# Mutational analysis of a minibinder against an archaeal GMP synthase subunit

The starting design was a helical minibinder of 86 residues, modelled against subunit A of an archaeal glutamine-hydrolyzing GMP synthase.

Target sequence: MGKVYVINNGGQYTHVIWRTVRDLGFDVEIIDNKVSYETVKGSADAVILSGGPGSAYKDKYELCEKIVKKAASGEFSKPILGICLGHQIIAHQLGGKVSKGENAEYGIMEIDVDDDSNIFAGVPKKFNAWVSHFDEVKKMPPEFVKLAHSKACEVEAMKHKKLQIYGVQFHPEVWHTENGEKILENFLKLIK

Starting binder sequence: GVQEIVEASKKILKPFADSIKDLDIRLKTIDAIQDAIIEVLMLLEMQWQKDGSEETAQKIDALSQINSFLGTLFVQTAKDIKAANQ

Predicted complex (target, then binder):
């Protein structure tokens, strides 16, 4: 099993991400944005960008921003997953649009899977998930496709067409999200 | 205010966690406290969606900061377990 870094952006569920990844059998470590890219590049087999209280477009996430750009250029070839704020950081850094949604999502929301050939493999086409955000991805970056939506949020999940770059707006790590562990397991299976 | 409550809580929680000498028990204890706080935060967020009150927002803010601090203790304990096994 590979080495997974969880970059802590201040999210309340970061320990749950860590626990779930460890319980799936991976060597997982939580790091902050002050850790060097060279440390991550030298030892990571996958990276998860946590949620957080900040803004993807008003605040700085030095390591997250560098990893996302290096992934898009092909220099960092390992899988990356952004959760909530992390999903928005990916979109903002790669030329998408992040802004406040018309209505904030809080609580349980039904997610509709648009494409199950990926992290949603073996997940029902509709499932309930925990959501907690004001901001959303309004426009995906170039070369991204939508994987899921909800009635309140058009881009609940997205991936790069060719590179192993994934984002989800909901929280797969919390116990109120149906099949969340399966979604994380499917992502981690991308580790070669 | 919110910051006084958060700082008072940190002053209690850090020594409490340190007093648990068995690292596996410490980790499980912090984990359980964080999970309990998450349940309360989820209820408060749903309440805030209904009432939008400043009082509810302040409770969310305080508990969120306390939970983030517990997260740092969790991470350190996990590192200490790894070091002890290797």
């Amino acid at each position: 099993m590979g080495k997974v870094y969880v970059i802590n952006n201040g999210g309340q569920y970061t320990h749950v991400i860590w626990r779930t990844v460890r319980d799936l059998g991976f060597d997982v470590e939580i790091i902050d944005n002050k850790v060097s890219y060279e440390t991550v590049k030298g030892s990571a087999d996958a990276v998860i960008l946590s949620g957080g209280p900040g803004s993807a477009y008003k605040d700085k996430y030095e390591l997250c921003e560098k990893i996302v750009k290096k992934a898009a250029s092909g220099e960092f070839s390992k899988p990356i997953l952004g959760i909530c704020l992390g999903h928005q950081i990916i979109a903002h850094q790669l030329g998408g649009k992040v802004s406040k949604g018309e209505n904030a999502e809080y609580g349980i929301m039904e997610i509709d899977v648009d494409d199950d050939s990926n992290i949603f493999a073996g997940v029902p086409k509709k499932f309930n998930a925990w959501v907690s955000h004001f901001d959303e991805v309004k426009k995906m970056p170039p070369e991204f496709v939508k994987l899921a939506h909800s009635k309140a949020c058009e881009v609940e999940a997205m991936k790069h067409k060719k590179l192993q770059i994934y984002g989800v707006q909901f929280h797969p790590e919390v116990w109120h999200t149906e099949n969340g562990e399966k979604i994380l397991e499917n992502f981690l299976k991308l580790i070669k | 205010g919110v910051q006084e409550i958060v700082e008072a809580s940190k002053k209690i929680l850090k020594p409490f966690a340190d007093s648990i000498k068995d690292l596996d028990i410490r980790l499980k204890t912090i984990d359980a406290i964080q999970d309990a706080i998450i349940e309360v935060l989820m209820l408060l967020e749903m309440q805030w969606q209904k009432d939008g009150s400043e009082e509810t927002a302040q409770k969310i803010d305080a508990l969120s900061q306390i939970n983030s601090f517990l997260g740092t203790l969790f991470v350190q304990t996990a590192k200490d377990i790894k070091a002890a096994n290797q």

The binder met the target through its second and third helices. Along helix 2, Asp31 and Asp35 formed salt bridges with target Arg19, while Ile38, Glu39 and Met42 lay against a largely aromatic loop surface that included target Tyr13, Trp175 and His176. Farther along, the helix reached target Tyr106 and Phe134. Helix 3 ran past target Gln12, His15, Trp18 and Ile30.

All structures and outcomes described here were computed, and none was measured in an experiment. Each step mutated the best design so far, termed the parent sequence, and was judged against it.

## 1. I38Q

Binder Ile38, in helix 2, rested against target Tyr13 and Trp175. With I38Q, the binder was expected to bind less tightly, and the parent sequence was kept. The variant could not be placed reliably, so its contacts were unknown. A polar amide was probably a poor substitute for a branched hydrocarbon beside these aromatic rings.

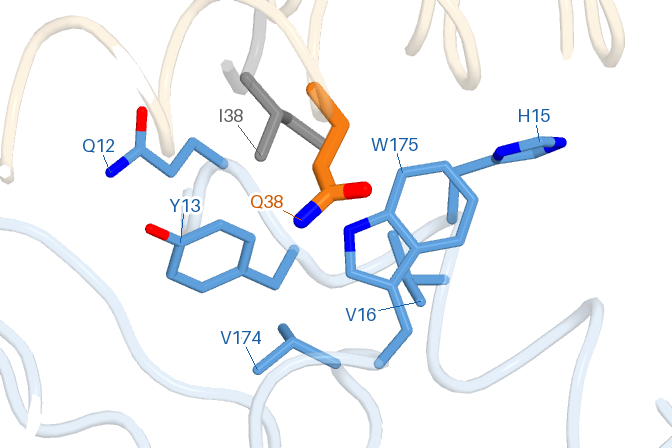
I38Q near target Tyr13 and Trp175, with the old side chain in gray, the new one in orange and target residues in blue. The close-ups each come from a single predicted structure, whose polar contacts are dashed; a bond that most other predictions lack is treated as absent in the text.

## 2. L41V and S64T

Binder Leu41 in helix 2 and Ser64 in helix 3 each only grazed target Gln12. With L41V and S64T in place, the modelled binder appeared to underperform the parent sequence, and both were dropped. No dependable binding geometry emerged. Both new residues branch at the beta carbon, which helices tend to disfavor, but neither could be blamed individually.

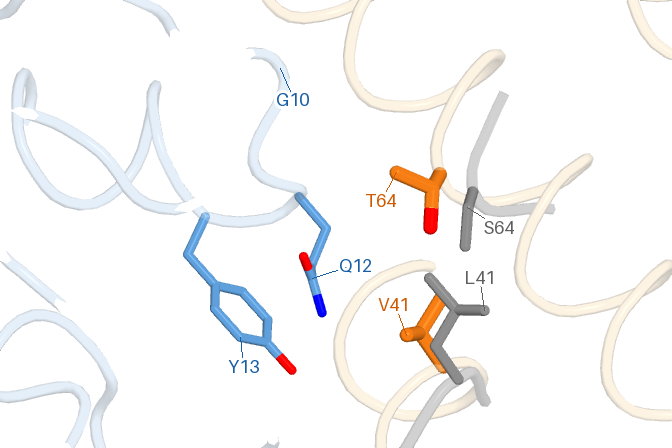
L41V and S64T beside target Gly10, Gln12 and Tyr13.

## 3. I38L and E45A

This step paired I38L, at the contact with target Tyr13 and Trp175, with E45A farther along helix 2, where Glu45 touched target Tyr106 and hydrogen-bonded to target Ser132. The double change was predicted to be neutral for binding and was not retained.

Leu38 kept the same aromatic partners, and Ala45 still touched Tyr106 but lost the hydrogen bond. Other contacts shifted: binder Met42, for example, exchanged target Tyr13 and Val174 for Ile108. Either both mutations were tolerated or their effects cancelled.

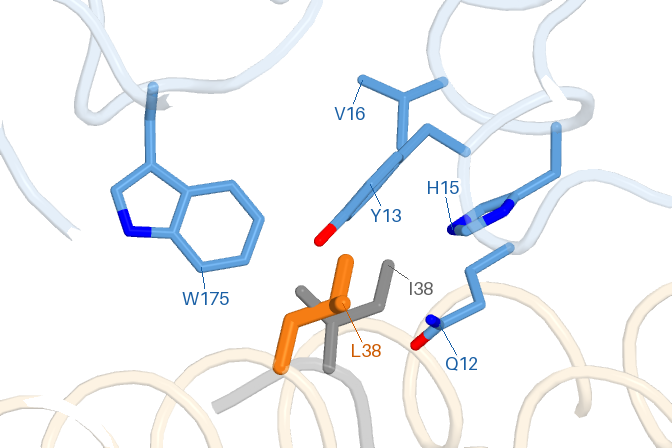
I38L among target Tyr13, His15 and Trp175.

## 4. V75Y

Binder Val75, in helix 3, lay against Ile30 on a target strand. Relative to the parent sequence, V75Y was computed to be neutral for binding, so valine stayed. The tyrosine preserved the packing and added a hydrogen bond to the Ile30 backbone, while binder Trp48 lost contact with target Phe134. The site seemed to accommodate a larger residue without rewarding it.

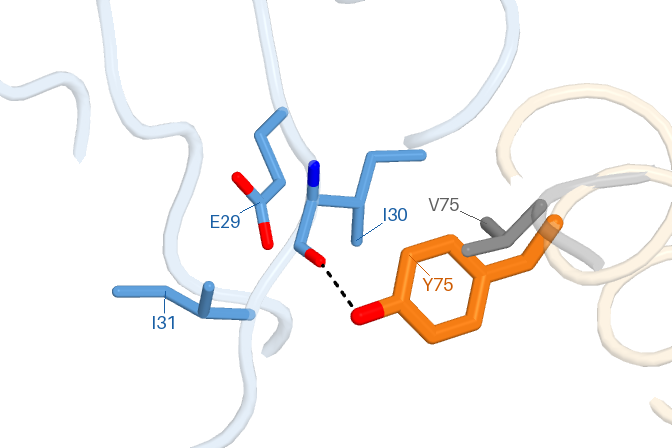
V75Y alongside target Glu29, Ile30 and Ile31.

## 5. E45Q and V75N

E45Q removed the charge from the binder residue facing target Tyr106 and Ser132, and V75N placed an amide where valine had met target Ile30. According to the prediction, this variant bound the target far better than the parent sequence, which it replaced.

Gln45 kept the Tyr106 contact without the bond to Ser132, and Asn75 still touched Ile30. Binder Asn67 and Ser68 gained hydrogen bonds to target Gln12. A neutral amide at position 45 may have been less costly to bury than a carboxylate, while filling more space than alanine, but this step alone could not separate the two mutations.

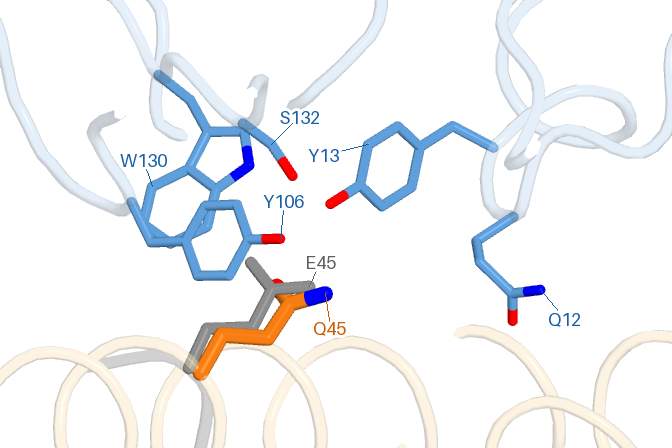
E45Q with target Tyr106, Trp130 and Ser132.

## 6. Q34S and M42L

In binder helix 2, Gln34 touched target His15, and Met42 sat among target Tyr13, Trp130, Val174 and His176. When binding was modelled for the variant carrying Q34S and M42L, the result was a large loss relative to the parent sequence, and the pair was discarded. The complex was too uncertain for contacts to be assigned. Serine may have been too short to reach His15, leucine may have fitted the methionine site poorly, or both.

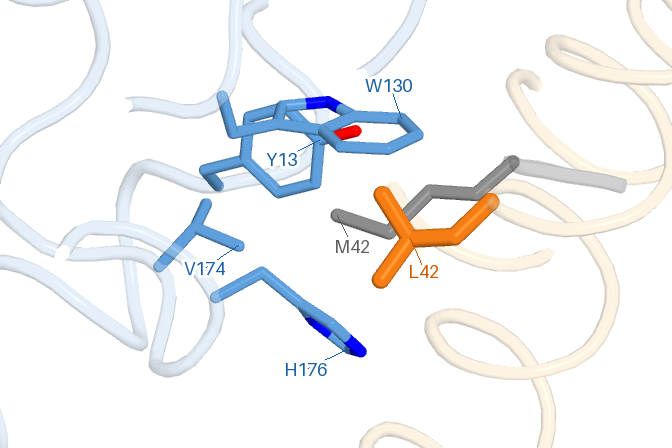
M42L among target Tyr13, Trp130, Val174 and His176.

## 7. M42I

Binder Met42, with its contacts to target Tyr13, Trp130, Val174 and His176, was next mutated alone. With M42I, the binder was expected to bind much less tightly, and methionine was retained.

Ile42 touched target Trp130, Trp175 and His176 but no longer reached Tyr13 or Val174. Binder Met46 also left target Gly107, and binder Gln49 lost its hydrogen bond to the backbone of target Ala104. Hydrophobicity alone seemed insufficient, and the site probably suited the long, flexible, unbranched chain of methionine.

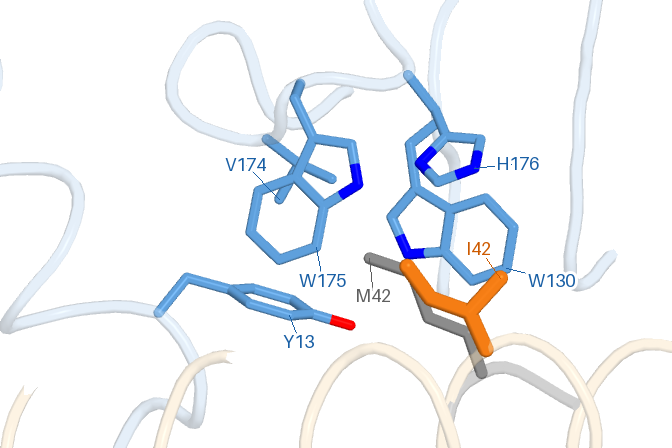
M42I with target Tyr13, Trp130, Val174, Trp175 and His176.

## 8. G71F

Binder Gly71, in helix 3, had no persistent contact with the target. The G71F change was predicted to hurt binding severely and was not adopted at this step. The new ring reached target Asn8, Thr14, His15 and Ile30. However, binder Glu39 and Asn75 lost their packing against target Trp175 and Ile30, respectively, and binder Ser68 lost its hydrogen bond to target Gln12. In this parent sequence, accommodating the ring apparently cost more than its contacts returned.

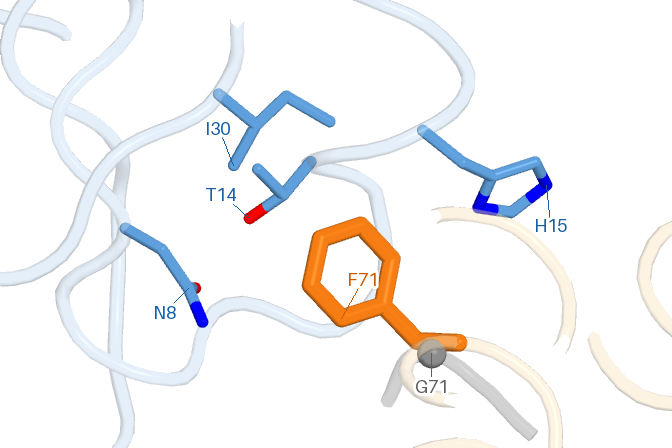
G71F near target Asn8, Thr14, His15 and Ile30.

## 9. A78L

Binder Ala78, in helix 3, presented its methyl group to target Trp18. Relative to the parent sequence, A78L was predicted to be beneficial for binding, and it was carried forward. Leucine spanned target Trp18 and Ile30, although binder Lys82 lost its salt bridge with target Asp27. Fuller coverage of this hydrophobic patch plausibly outweighed a charge pair at the rim.

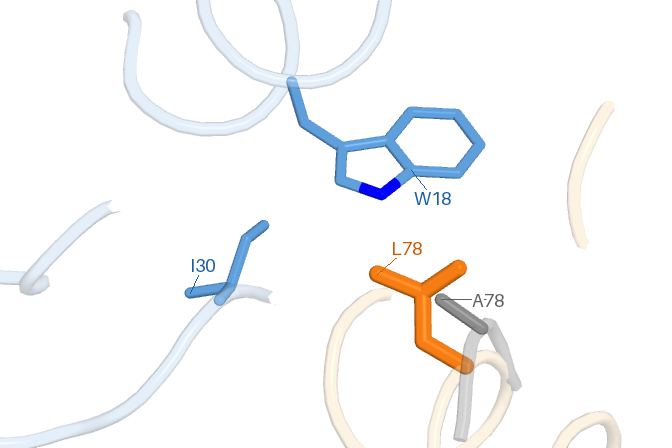
A78L beside target Trp18 and Ile30.

## 10. G71F

G71F was tried again, now in the presence of Leu78, with binder Gly71 still making no lasting target contact. According to the prediction, this variant bound the target better than the parent sequence, and it became the new parent.

Phe71 met the same target residues as in step 8: Asn8, Thr14, His15 and Ile30. The earlier losses did not recur, though binder Gln49, Ser64 and Phe74 lost interactions with target Tyr106, Gln12 and Ile30, respectively. Because the two parents differed only at position 78, the reversal depended on that residue. Leucine may have seated helix 3 so as to admit the ring, but the contacts did not establish a mechanism.

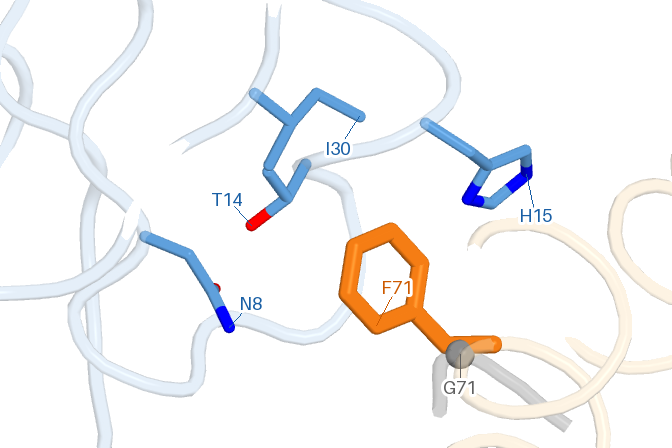
G71F with target Asn8, Thr14, His15 and Ile30.

## 11. Q34M

Binder Gln34 lay against target His15. Binding was modelled for the Q34M variant, and the result was parity with the parent sequence, which was kept. Methionine maintained the His15 contact, while binder Asn67 lost its hydrogen bond to the backbone of target Gln12. Side chains of similar length thus seemed interchangeable here, whether polar or not.

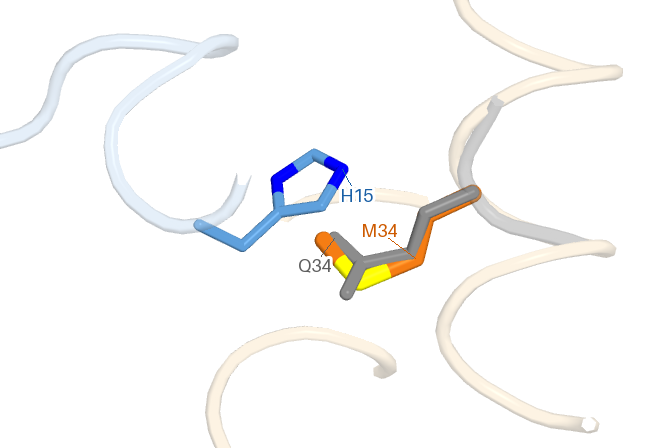
Q34M next to target His15.

## 12. Q65R

Binder Gln65, in helix 3, did not consistently touch the target. With Q65R, the binder was expected to bind less tightly, and the mutation was dropped. Arginine found no stable partner either, so the contacts did not explain the loss.

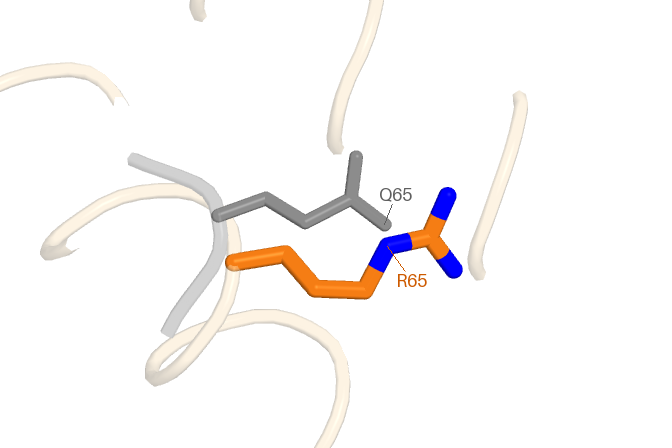
Q65R, with no target residue close enough to be drawn.

## 13. L78Y

In the current parent sequence, binder Leu78 rested on target Trp18. With L78Y in place, the modelled binder appeared to underperform the parent by a wide margin, so leucine remained. Tyrosine kept the Trp18 contact and hydrogen-bonded to the backbone of target Val28, but binder Asp35 lost its hydrogen bond to target His15. Together with step 9, this suggested an optimum in size: alanine underfilled the site, whereas tyrosine may have pushed the interface out of alignment.

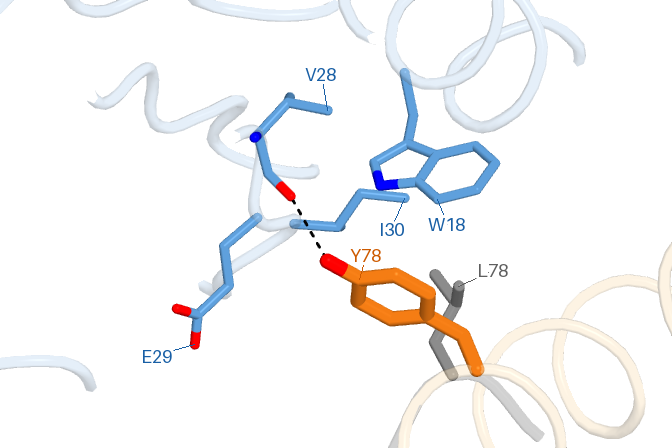
L78Y near target Trp18, Val28, Glu29 and Ile30.

## 14. F74I

Binder Phe74, in helix 3, lay against the rings of target His15 and Trp18. The F74I change was predicted to hurt binding greatly and was rejected. Isoleucine retained only His15. Helix 2 was affected too, with losses that included the packing of Asp31 against target Arg19 and the hydrogen bond from Asp35 to target His15. The broad phenyl ring was probably needed to span both target side chains.

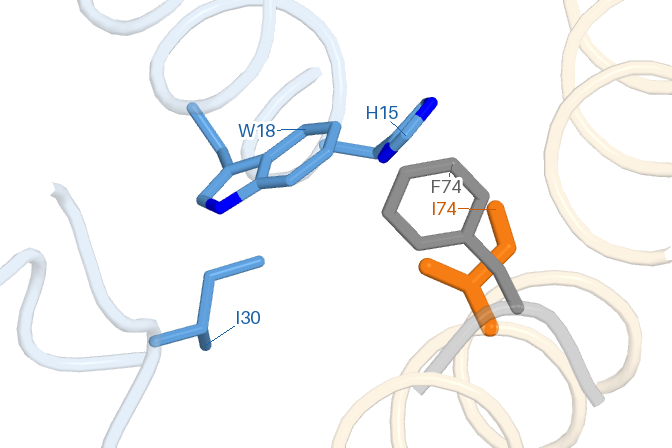
F74I with target His15, Trp18 and Ile30.

## 15. E39H

Binder Glu39, in helix 2, hydrogen-bonded to target Trp175 and His176. Relative to the parent sequence, E39H was computed to be strongly detrimental to binding, and glutamate was kept. Histidine leaned against Trp175 but made neither bond. A carboxylate can accept hydrogen bonds from several donors at once, a role the imidazole apparently could not reproduce.

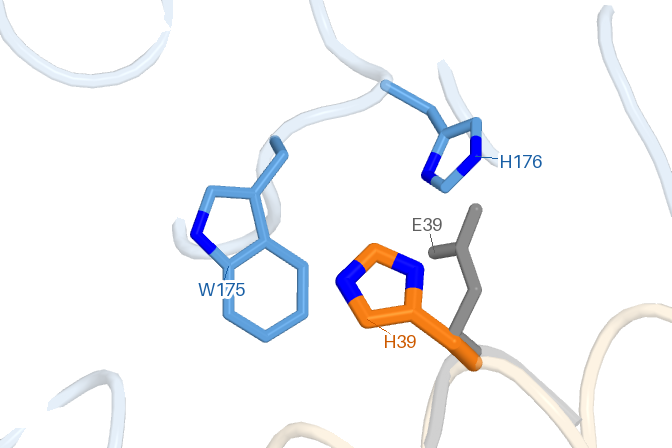
E39H beside target Trp175 and His176.

## 16. N75V

Binder Asn75 by now only brushed target Ile30, and N75V restored the starting residue. According to the prediction, this variant bound the target better than the parent sequence, and it was carried forward.

Val75 packed against Ile30, as binder Phe74 once more did, and binder Gln49 traded a hydrogen bond to the backbone of target Tyr106 for packing against that residue. A nonpolar side chain presumably suited Ile30 better than an amide. The result also pointed to E45Q as the source of the gain in step 5, although the surrounding sequence had since changed.

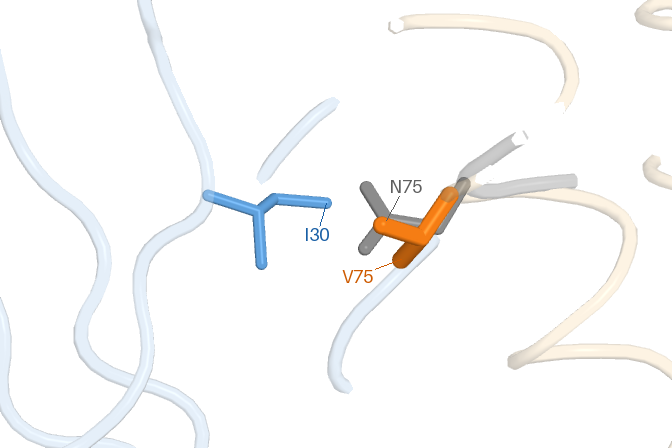
N75V next to target Ile30.

## 17. V40I

Binder Val40, in helix 2, had no regular partner on the target. When binding was modelled for V40I, the result was parity with the parent sequence, and valine stayed. Isoleucine likewise stood clear of the target, so its extra carbon probably had nothing to engage there.

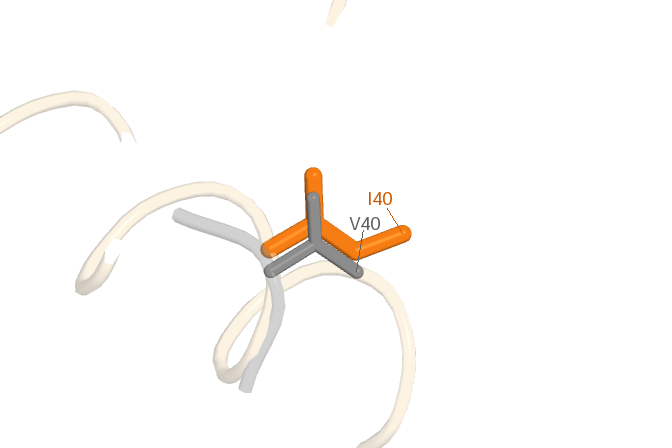
V40I, with no target residue near enough to be shown.

## 18. K82Y

Binder Lys82, near the end of helix 3, formed a salt bridge with target Glu29. With K82Y, the binder was expected to bind less tightly, and lysine was retained. Tyrosine made no sustained contact, and binder Gln49 lost its packing against target Tyr106. The likely cause was the removal of a charge pair with nothing to replace it.

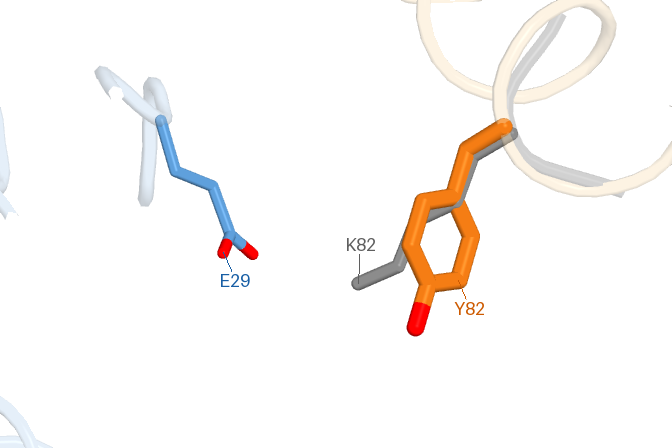
K82Y near target Glu29.

## The final design and the preferences of the target

The best design was that of step 16, which differed from the start by E45Q, G71F and A78L. It was predicted to bind far better than the starting design, and its interface was modelled with confidence.

Final binder sequence: GVQEIVEASKKILKPFADSIKDLDIRLKTIDAIQDAIIEVLMLLQMQWQKDGSEETAQKIDALSQINSFLFTLFVQTLKDIKAANQ

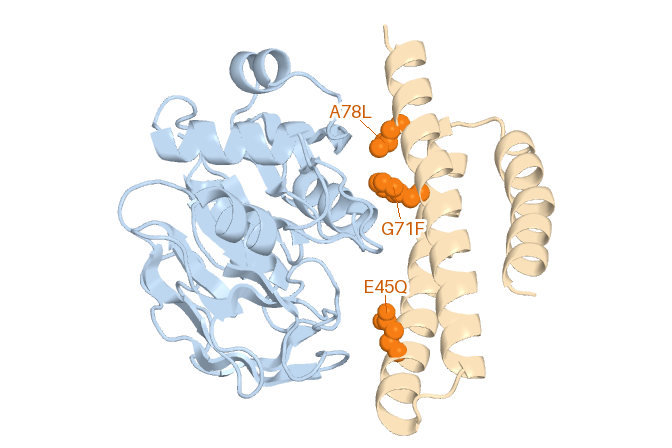
The final complex, with the target in pale blue, the binder in pale orange and the side chains that differ from the start as orange spheres.

On binder helix 2, the predictions favored an aliphatic residue at position 38 against target Tyr13 and Trp175, glutamate at 39 to bond with target Trp175 and His176, and methionine at 42 for the adjoining aromatic site. Glutamine was probably preferable at 45, beside target Tyr106. Binder Asp31 and Asp35 paired with target Arg19 in both the starting and final designs, but their importance was not tested.

On binder helix 3, the predictions favored a continuous hydrophobic face over target His15, Trp18 and Ile30. This comprised phenylalanine at 74, valine rather than asparagine at 75, leucine at 78 and, once that leucine was present, phenylalanine at 71. Polar contacts flanked it, with binder Asn67 and Ser68 bonding to target Gln12 and binder Lys82 pairing with target Glu29.

The predictions disfavored an amide at binder position 38, histidine at 39, isoleucine at 42 or 74, tyrosine at 78 or 82 and, for no evident reason, arginine at 65. Overall, they favored side chains matched in shape to the target's aromatic surface, with bulk added only where the neighboring residues allowed it.